Substitutions in a minibinder against mannose-6-phosphate isomerase

The binder covered a surface of strands, flanking loops and a short helix on mannose-6-phosphate isomerase from unclassified Actinomycetes, where aromatic side chains lay among acidic ones. All structures and effects on binding were computed, not measured.

Target sequence: MGGLAQMDEVKAHVAHERDSEVEGWDGIVSWRTLLSADRTPTAGFTVGTAEIKAGSSVEGALHHHTHHEFYYFTSGNGSVYLDGVEEAVEPGAIVFVPGTMPHFVRNTGTETLCFLYAFATDEFAEVEYVFP

Starting minibinder, 76 residues: GPVDEKKLRAAIERLIEAMEREGQADQIAFVLTIILPNRRPEMLRRNLDRLIDYFEREGFTETAEALRRVKEVALQ

Structure prediction before any mutation:
């Protein structure tokens, strides 16, 4: 981890998701980190893509964090719970979650739910998850 | 110190099994997205402590215990 820890300059950065490692747990969830200050010479945005396999209809864990977040959905069908209201999402949907708003994302379809996620912070490890 | 990856994988497998036994299979992906990408030990500890407390309060004691094992292995 020494290389990114030694990056103290924020600069223009161009990359392709094919060059980012797939992380996750085989058969359940996967993601690729595209922008994060611990891996790229960037700040202010932590961004990746995620895939959630189709599963049961049981409620997801309600949570919040201080950073603004948005999702952009690219494939599959799902829903987003936003402070008491659940909204269906489909490819092309964008969802802004203001900081401290309780929320969760659910795969409601029979296909993998795919989306870009973004946090308004430098890197993922700055996100503290709070549960009711 | 460096994390024992074999022990960590085994602890996560036990966590997934506990969540399945306790009817929490739909939360597995979410829990893993909190645990696996976090590379700062102090924030990982805080998030694990909050997850443990959440599942304990909800009565999912096997899941909470499996999360305690993940914490022990990940944060040695």
């Amino acid at each position: 981890m020494g290389g990114l820890a030694q990056m103290d300059e924020v600069k223009a950065h161009v990359a392709h998701e094919r060059d980012s490692e797939v992380e996750g747990w085989d058969g359940i969830v996967s993601w690729r980190t595209l922008l994060s200050a611990d891996r790229t010479p960037t700040a202010g945005f932590t961004v990746g893509t995620a895939e959630i396999k189709a599963g049961s209809s049981v409620e997801g864990a309600l949570h919040h964090h201080t950073h603004h977040e948005f999702y952009y959905f690219t494939s599959g069908n799902g829903s987003v719970y936003l402070d008491g209201v659940e909204e269906a999402v489909e490819p092309g949907a964008i969802v802004f979650v203001p900081g401290t708003m309780p929320h969760f994302v659910r795969n409601t379809g029979t296909e993998t739910l795919c989306f870009l996620y973004a946090f308004a912070t430098d890197e993922f490890a700055e996100v503290e998850y709070v549960f009711p | 110190g460096p994390v024992d990856e074999k022990k960590l994988r085994a602890a996560i497998e036990r966590l997934i099994e506990a969540m399945e036994r306790e009817g929490q299979a739909d939360q597995i992906a979410f829990v893993l997205t909190i645990i696996l990408p976090n590379r700062r030990p102090e924030m990982l500890r805080r998030n694990l402590d909050r997850l443990i407390d959440y599942f304990e309060r909800e009565g999912f004691t096997e899941t909470a215990e499996a999360l305690r094992r993940v914490k022990e292995v990940a944060l040695q």

The binder's first helix rested on target Trp25. Its second crossed target Ile28, Val29 and Trp31 and reached the loop around Ala61, while its third followed the target's C-terminal stretch from Glu126 to Pro132. Each variant was made from and compared with the running best, initially this design.

Changing arginine 9 to glutamate, in the first helix, left predicted affinity about the same. Both side chains lay against target Trp25, suggesting that this contact did not depend on the sign of the charge.

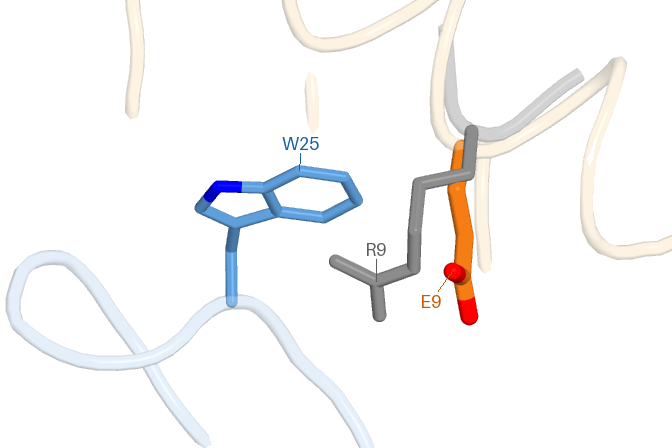
Arginine 9 to glutamate beside target Trp25, with the old side chain gray, the new one orange and target residues blue. Each close-up shows one of several predicted models, with close polar atoms joined by dashes; some don't hold up in repeat predictions, and the text doesn't count them.

Aspartate 26 to serine, in the second helix, made no appreciable difference to predicted affinity. Aspartate had rested on target Val58, whereas the smaller serine only grazed the loop from Ser56 to Gly60.

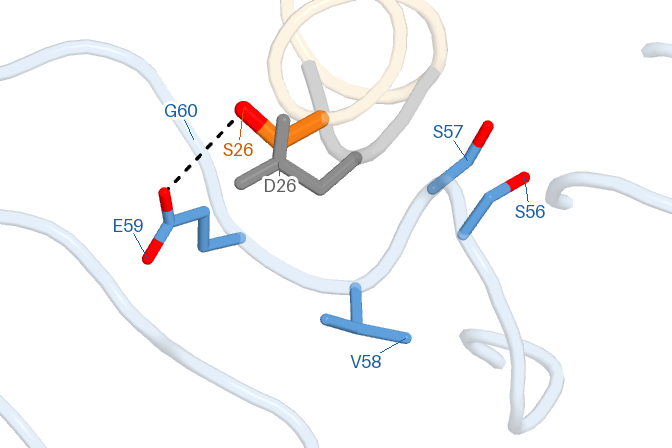
Aspartate 26 to serine, with target Ser56 through Gly60.

With arginine 39 to lysine, in the loop after the second helix, predicted affinity held steady. A salt bridge to target Glu23 disappeared, but so did a close approach to the target's own positively charged Arg39, and the effects may have cancelled.

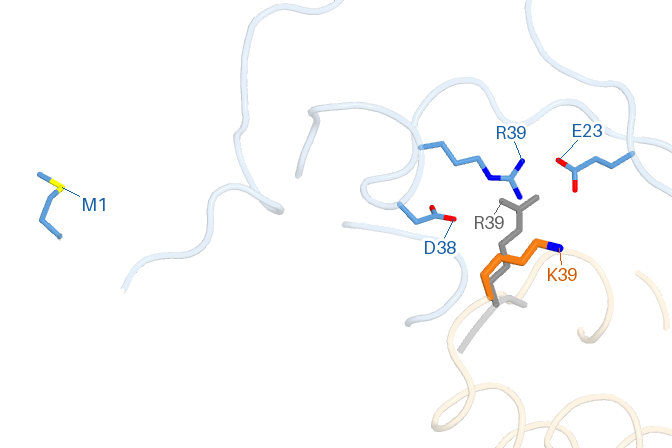
Arginine 39 to lysine, with target Glu23, Asp38 and Arg39.

Threonine 33 to tyrosine, in the second helix, scarcely moved predicted affinity. The ring kept contact with target Trp31, left Val29, reached Phe124 and hydrogen-bonded to Tyr117, an exchange that brought no net benefit.

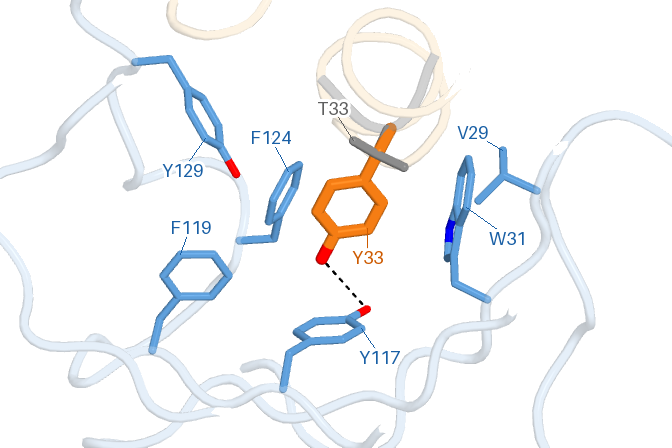
Threonine 33 to tyrosine, with target Val29, Trp31, Tyr117 and Phe124.

When phenylalanine 30 to leucine was paired with arginine 39 to glutamate, predicted affinity fell. In the second helix, leucine still met target Ala61, His63, Tyr129 and Phe131, though perhaps less snugly than a flat ring. Glutamate traded the salt bridge with target Glu23 for one with target Arg39, but approached the like charge of Asp38. Neither substitution could be blamed alone.

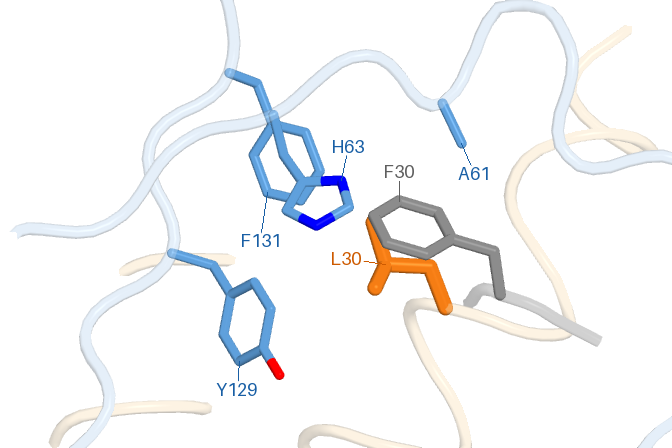
Phenylalanine 30 to leucine, with target Ala61, His63, Tyr129 and Phe131.

The loop substitution arginine 40 to histidine left predicted affinity essentially unchanged. Contact with target Ala125 survived while salt bridges to Glu123 and Glu126 vanished, so those charge pairs seemed to contribute little.

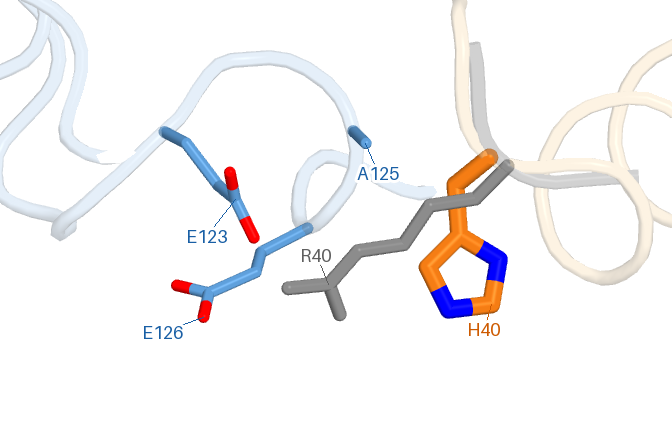
Arginine 40 to histidine, with target Glu123, Ala125 and Glu126.

Proline 37 to lysine, at the end of the second helix, raised predicted affinity and became the running best. Lysine retained proline's contacts with target Trp31 and Phe124 and added packing and a hydrogen bond with Tyr117. Either the longer reach or the removal of a proline, which fits poorly in helices, could have helped.

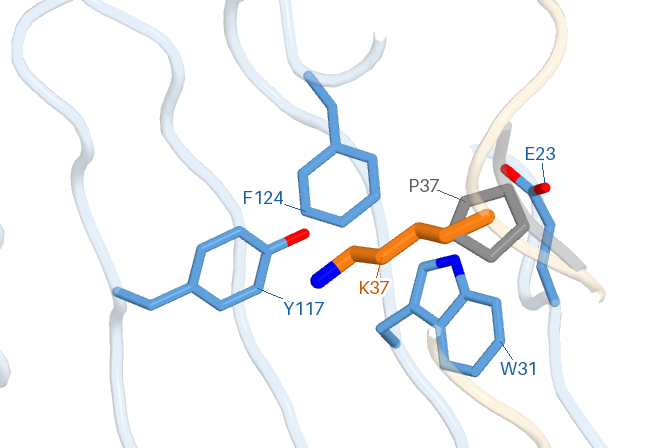
Proline 37 to lysine, with target Trp31, Tyr117 and Phe124.

The next variant combined phenylalanine 30 to tyrosine, leucine 32 to glycine and arginine 57 to glutamate, and predicted affinity fell sharply. Previously, binder Phe30 had sat against target His63, Tyr129 and Phe131, binder Leu32 had covered target Trp25 and Ile28, and binder Arg57 had hydrogen-bonded to the backbone of target Pro132. The variant could not be placed reliably on the target, so its contacts offered no explanation. Glycine may have removed packing and loosened the second helix, but its effect was not isolated.

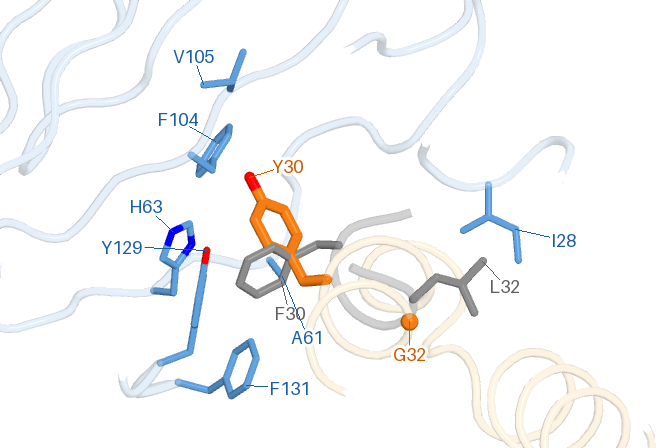
Phenylalanine 30 to tyrosine and leucine 32 to glycine, with target Ile28, Ala61, His63, Tyr129 and Phe131.

Methionine 43 to isoleucine, in the third helix, kept predicted affinity level. The branched side chain lost target Ala125 but stayed against Glu126 and Glu128, while binder Asn38 gained a hydrogen bond to the backbone of that alanine.

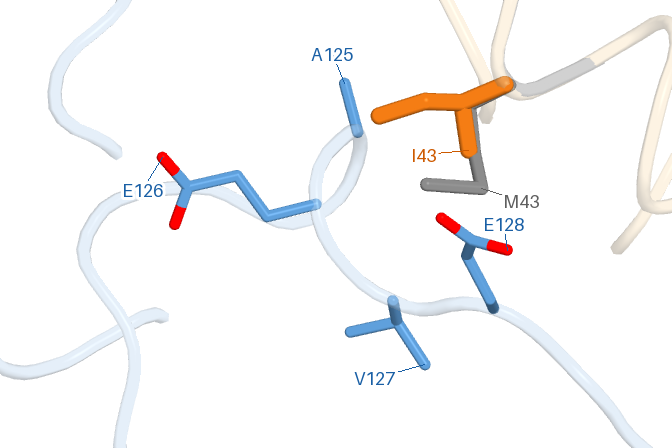
Methionine 43 to isoleucine, with target Ala125 through Glu128.

After aspartate 26 to phenylalanine, predicted affinity was much as before. Aspartate had only brushed target Val58 to Gly60 in the running best. Phenylalanine leaned on Glu59 and made a main-chain hydrogen bond with Val58, without evident advantage.

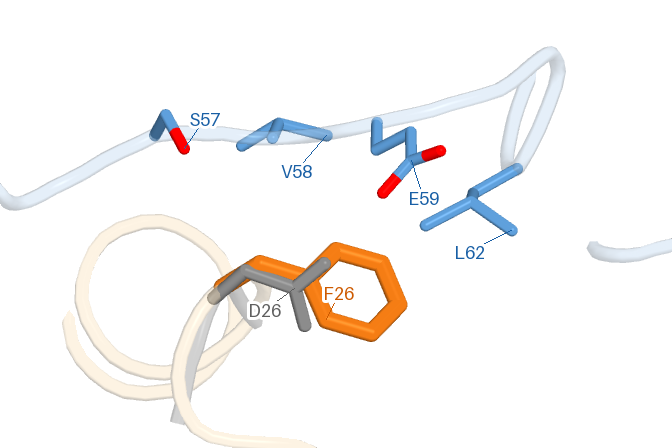
Aspartate 26 to phenylalanine, with target Ser57, Val58 and Glu59.

Arginine 9 to leucine together with phenylalanine 30 to valine lowered predicted affinity. Leucine preserved the contact with target Trp25, while valine lost target Glu59 but kept Ala61, His63, Tyr129 and Phe131. Since position 9 had tolerated glutamate, loss of the ring at position 30 was the likelier cause, though unproven.

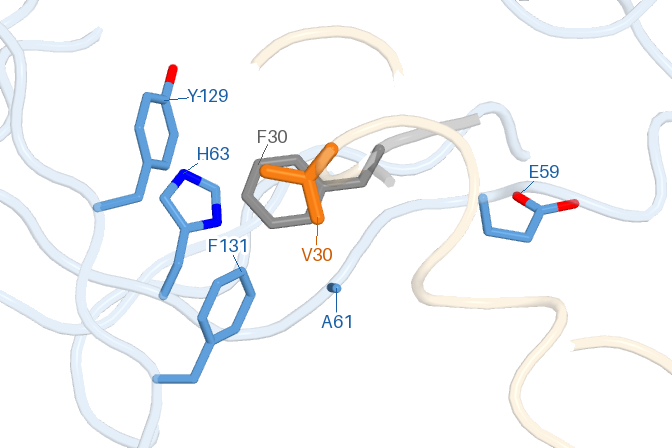
Phenylalanine 30 to valine, with target Glu59, Ala61, His63, Tyr129 and Phe131.

Lysine 37 to methionine had little effect on predicted affinity. Methionine touched the same target rings, Trp31, Tyr117 and Phe124, without hydrogen-bonding to Tyr117, implying that lysine's charge and hydrogen bond were dispensable.

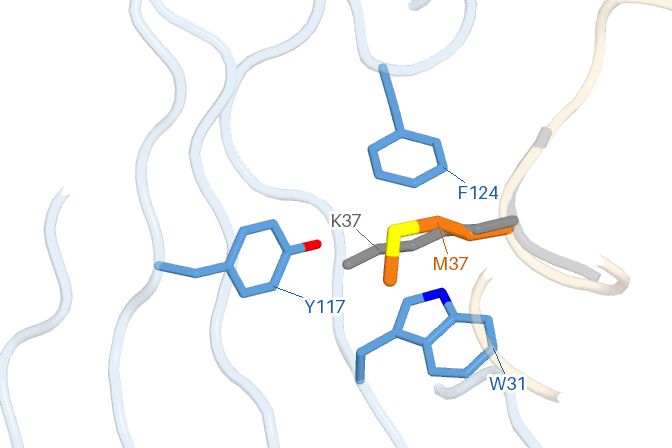
Lysine 37 to methionine, with target Trp31, Tyr117 and Phe124.

On combining aspartate 26 to glycine with lysine 37 to glycine, predicted affinity rose, and both were carried forward. Where aspartate had skimmed the target loop, Gly26 formed a backbone hydrogen bond to target Ser57. Gly37 gave up the bond to target Tyr117 and most of the aromatic packing, while binder Leu32 regained an earlier contact with target Val29. Glycine's flexibility may have improved the backbone fit.

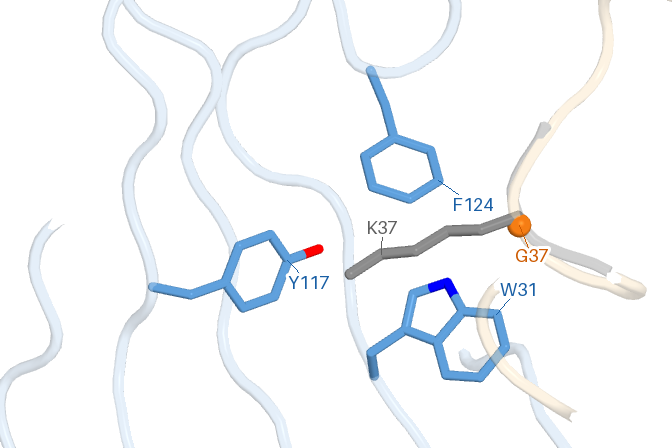
Lysine 37 to glycine, with target Trp31, Tyr117 and Phe124.

Glutamine 27 to methionine, arginine 50 to asparagine and arginine 68 to glutamate together raised predicted affinity, giving a new running best. In the second helix, methionine offered target Ala61 a less polar partner than glutamine had. In the third, asparagine stayed against target Phe131 and replaced a salt bridge to Glu128 with hydrogen bonds to that glutamate and the backbone of Tyr129. Position 68, in the fourth helix, had no lasting target contact before or after. The individual contributions were not separated.

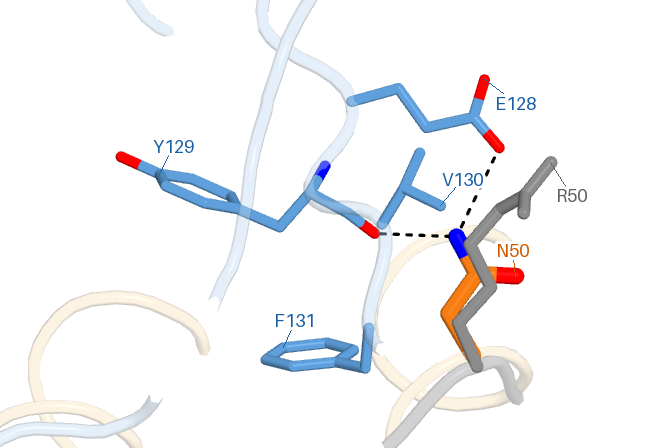
Arginine 50 to asparagine, with target Glu128, Tyr129 and Phe131.

Pairing arginine 39 to lysine with asparagine 47 to phenylalanine caused a large fall in predicted affinity. Lysine lost the salt bridges that arginine now made with target Glu21 and Glu23, yet remained near target Arg39. In the third helix, phenylalanine lay against target Tyr129 and Phe131 but could not reproduce asparagine's hydrogen bonds to the backbone of Val127 and Tyr129. Lysine alone had been neutral, albeit in the starting design, so losing those hydrogen bonds was plausibly the greater cost.

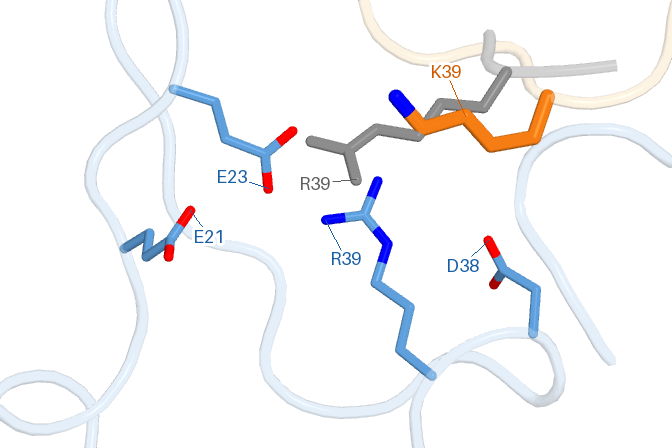
Arginine 39 to lysine, with target Glu21, Glu23, Asp38 and Arg39.

With arginine 40 to glutamine, methionine 43 to arginine and tyrosine 54 to glutamine, predicted affinity fell. Gln40 lost the salt bridge to target Glu123, and Gln54, in the third helix, kept target Phe131 but not Pro132. Arg43 gained a salt bridge to target Glu128 and a hydrogen bond to the backbone of Ala125, while binder Asn47 lost its bond to target Val127. The losses apparently outweighed the gains, with no single substitution identifiable as the cause.

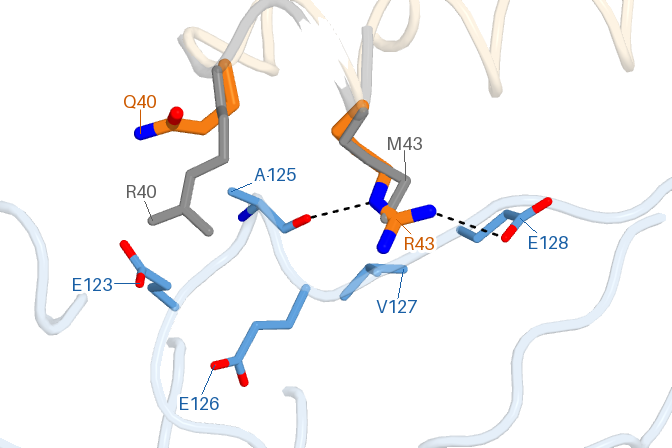
Methionine 43 to arginine and arginine 40 to glutamine, with target Glu123 and Ala125 through Glu128.

Returning glycine 37 to lysine left predicted affinity about the same. Packing against target Trp31, Tyr117 and Phe124 came back, as did the hydrogen bond to Tyr117, while contacts elsewhere with target Gly24 and Glu21 lapsed. With glycine and methionine each matching lysine, the original gain here probably came from removing proline.

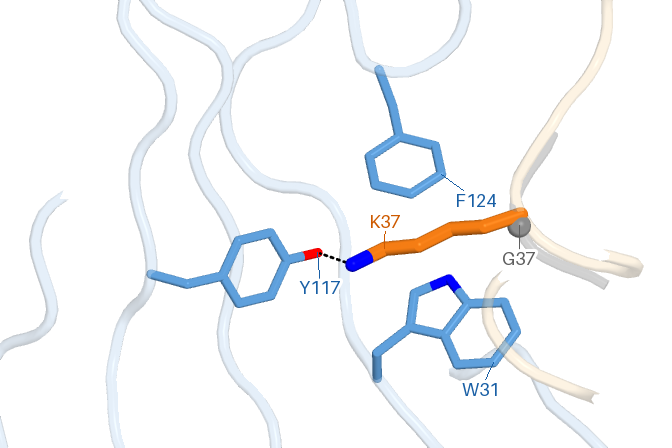
Glycine 37 to lysine, with target Trp31, Tyr117 and Phe124.

Returning glycine 26 to aspartate made predicted affinity fall. Aspartate rested on target Val58, and the main-chain hydrogen bond with Ser57 was lost. This pointed to position 26 as the source of the gain from the two glycines. Because serine and phenylalanine had merely matched aspartate, glycine's backbone freedom seemed a better explanation than removal of the charge.

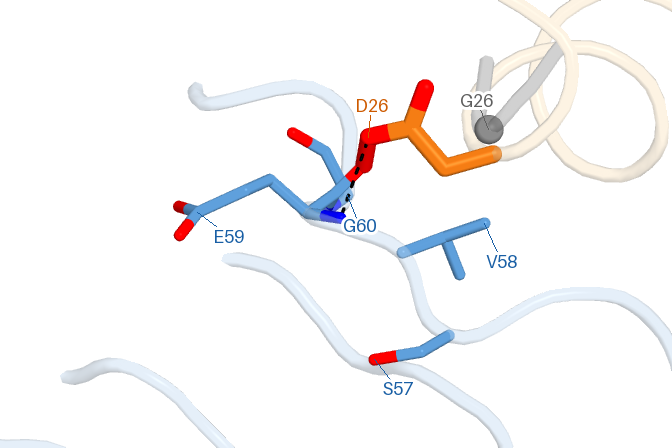
Glycine 26 to aspartate, with target Ser57 through Gly60.

The best design overall carried aspartate 26 to glycine, glutamine 27 to methionine, proline 37 to glycine, arginine 50 to asparagine and arginine 68 to glutamate. Its predicted affinity was far above that of the start, and its interface was modelled with confidence.

Final minibinder: GPVDEKKLRAAIERLIEAMEREGQAGMIAFVLTIILGNRRPEMLRRNLDNLIDYFEREGFTETAEALERVKEVALQ

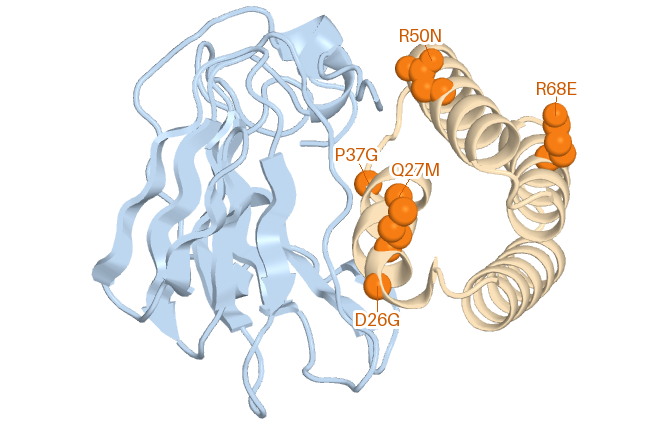
The final complex, with the target pale blue, the binder pale orange and side chains that differ from the start as orange spheres.

The predictions favored a binder that combined nonpolar packing on the target's aromatic residues with hydrogen bonds to its loop backbones. Binder Ile12, Ile16 and Leu32 covered target Trp25, binder Thr33 and Leu36 covered target Trp31, and binder Phe30, Ile34, Leu51 and Tyr54 gathered around target Tyr129 and Phe131. The clearest preferences were for glycine at position 26 and for replacing proline at 37, where lysine, methionine and glycine served comparably. Combined substitutions suggested, less firmly, keeping phenylalanine at 30 and asparagine at 47, and adopting methionine at 27, asparagine at 50 and glutamate at 68 as a set. Positions 9, 33, 39, 40 and 43 each tolerated the single substitution tried, and extra contacts or salt bridges did not reliably raise predicted affinity. The predictions disfavored aspartate at 26 and proline at 37 and, on the weaker evidence of combined changes, smaller aliphatic residues at 30, glycine at 32 and an aromatic ring in place of the amide at 47.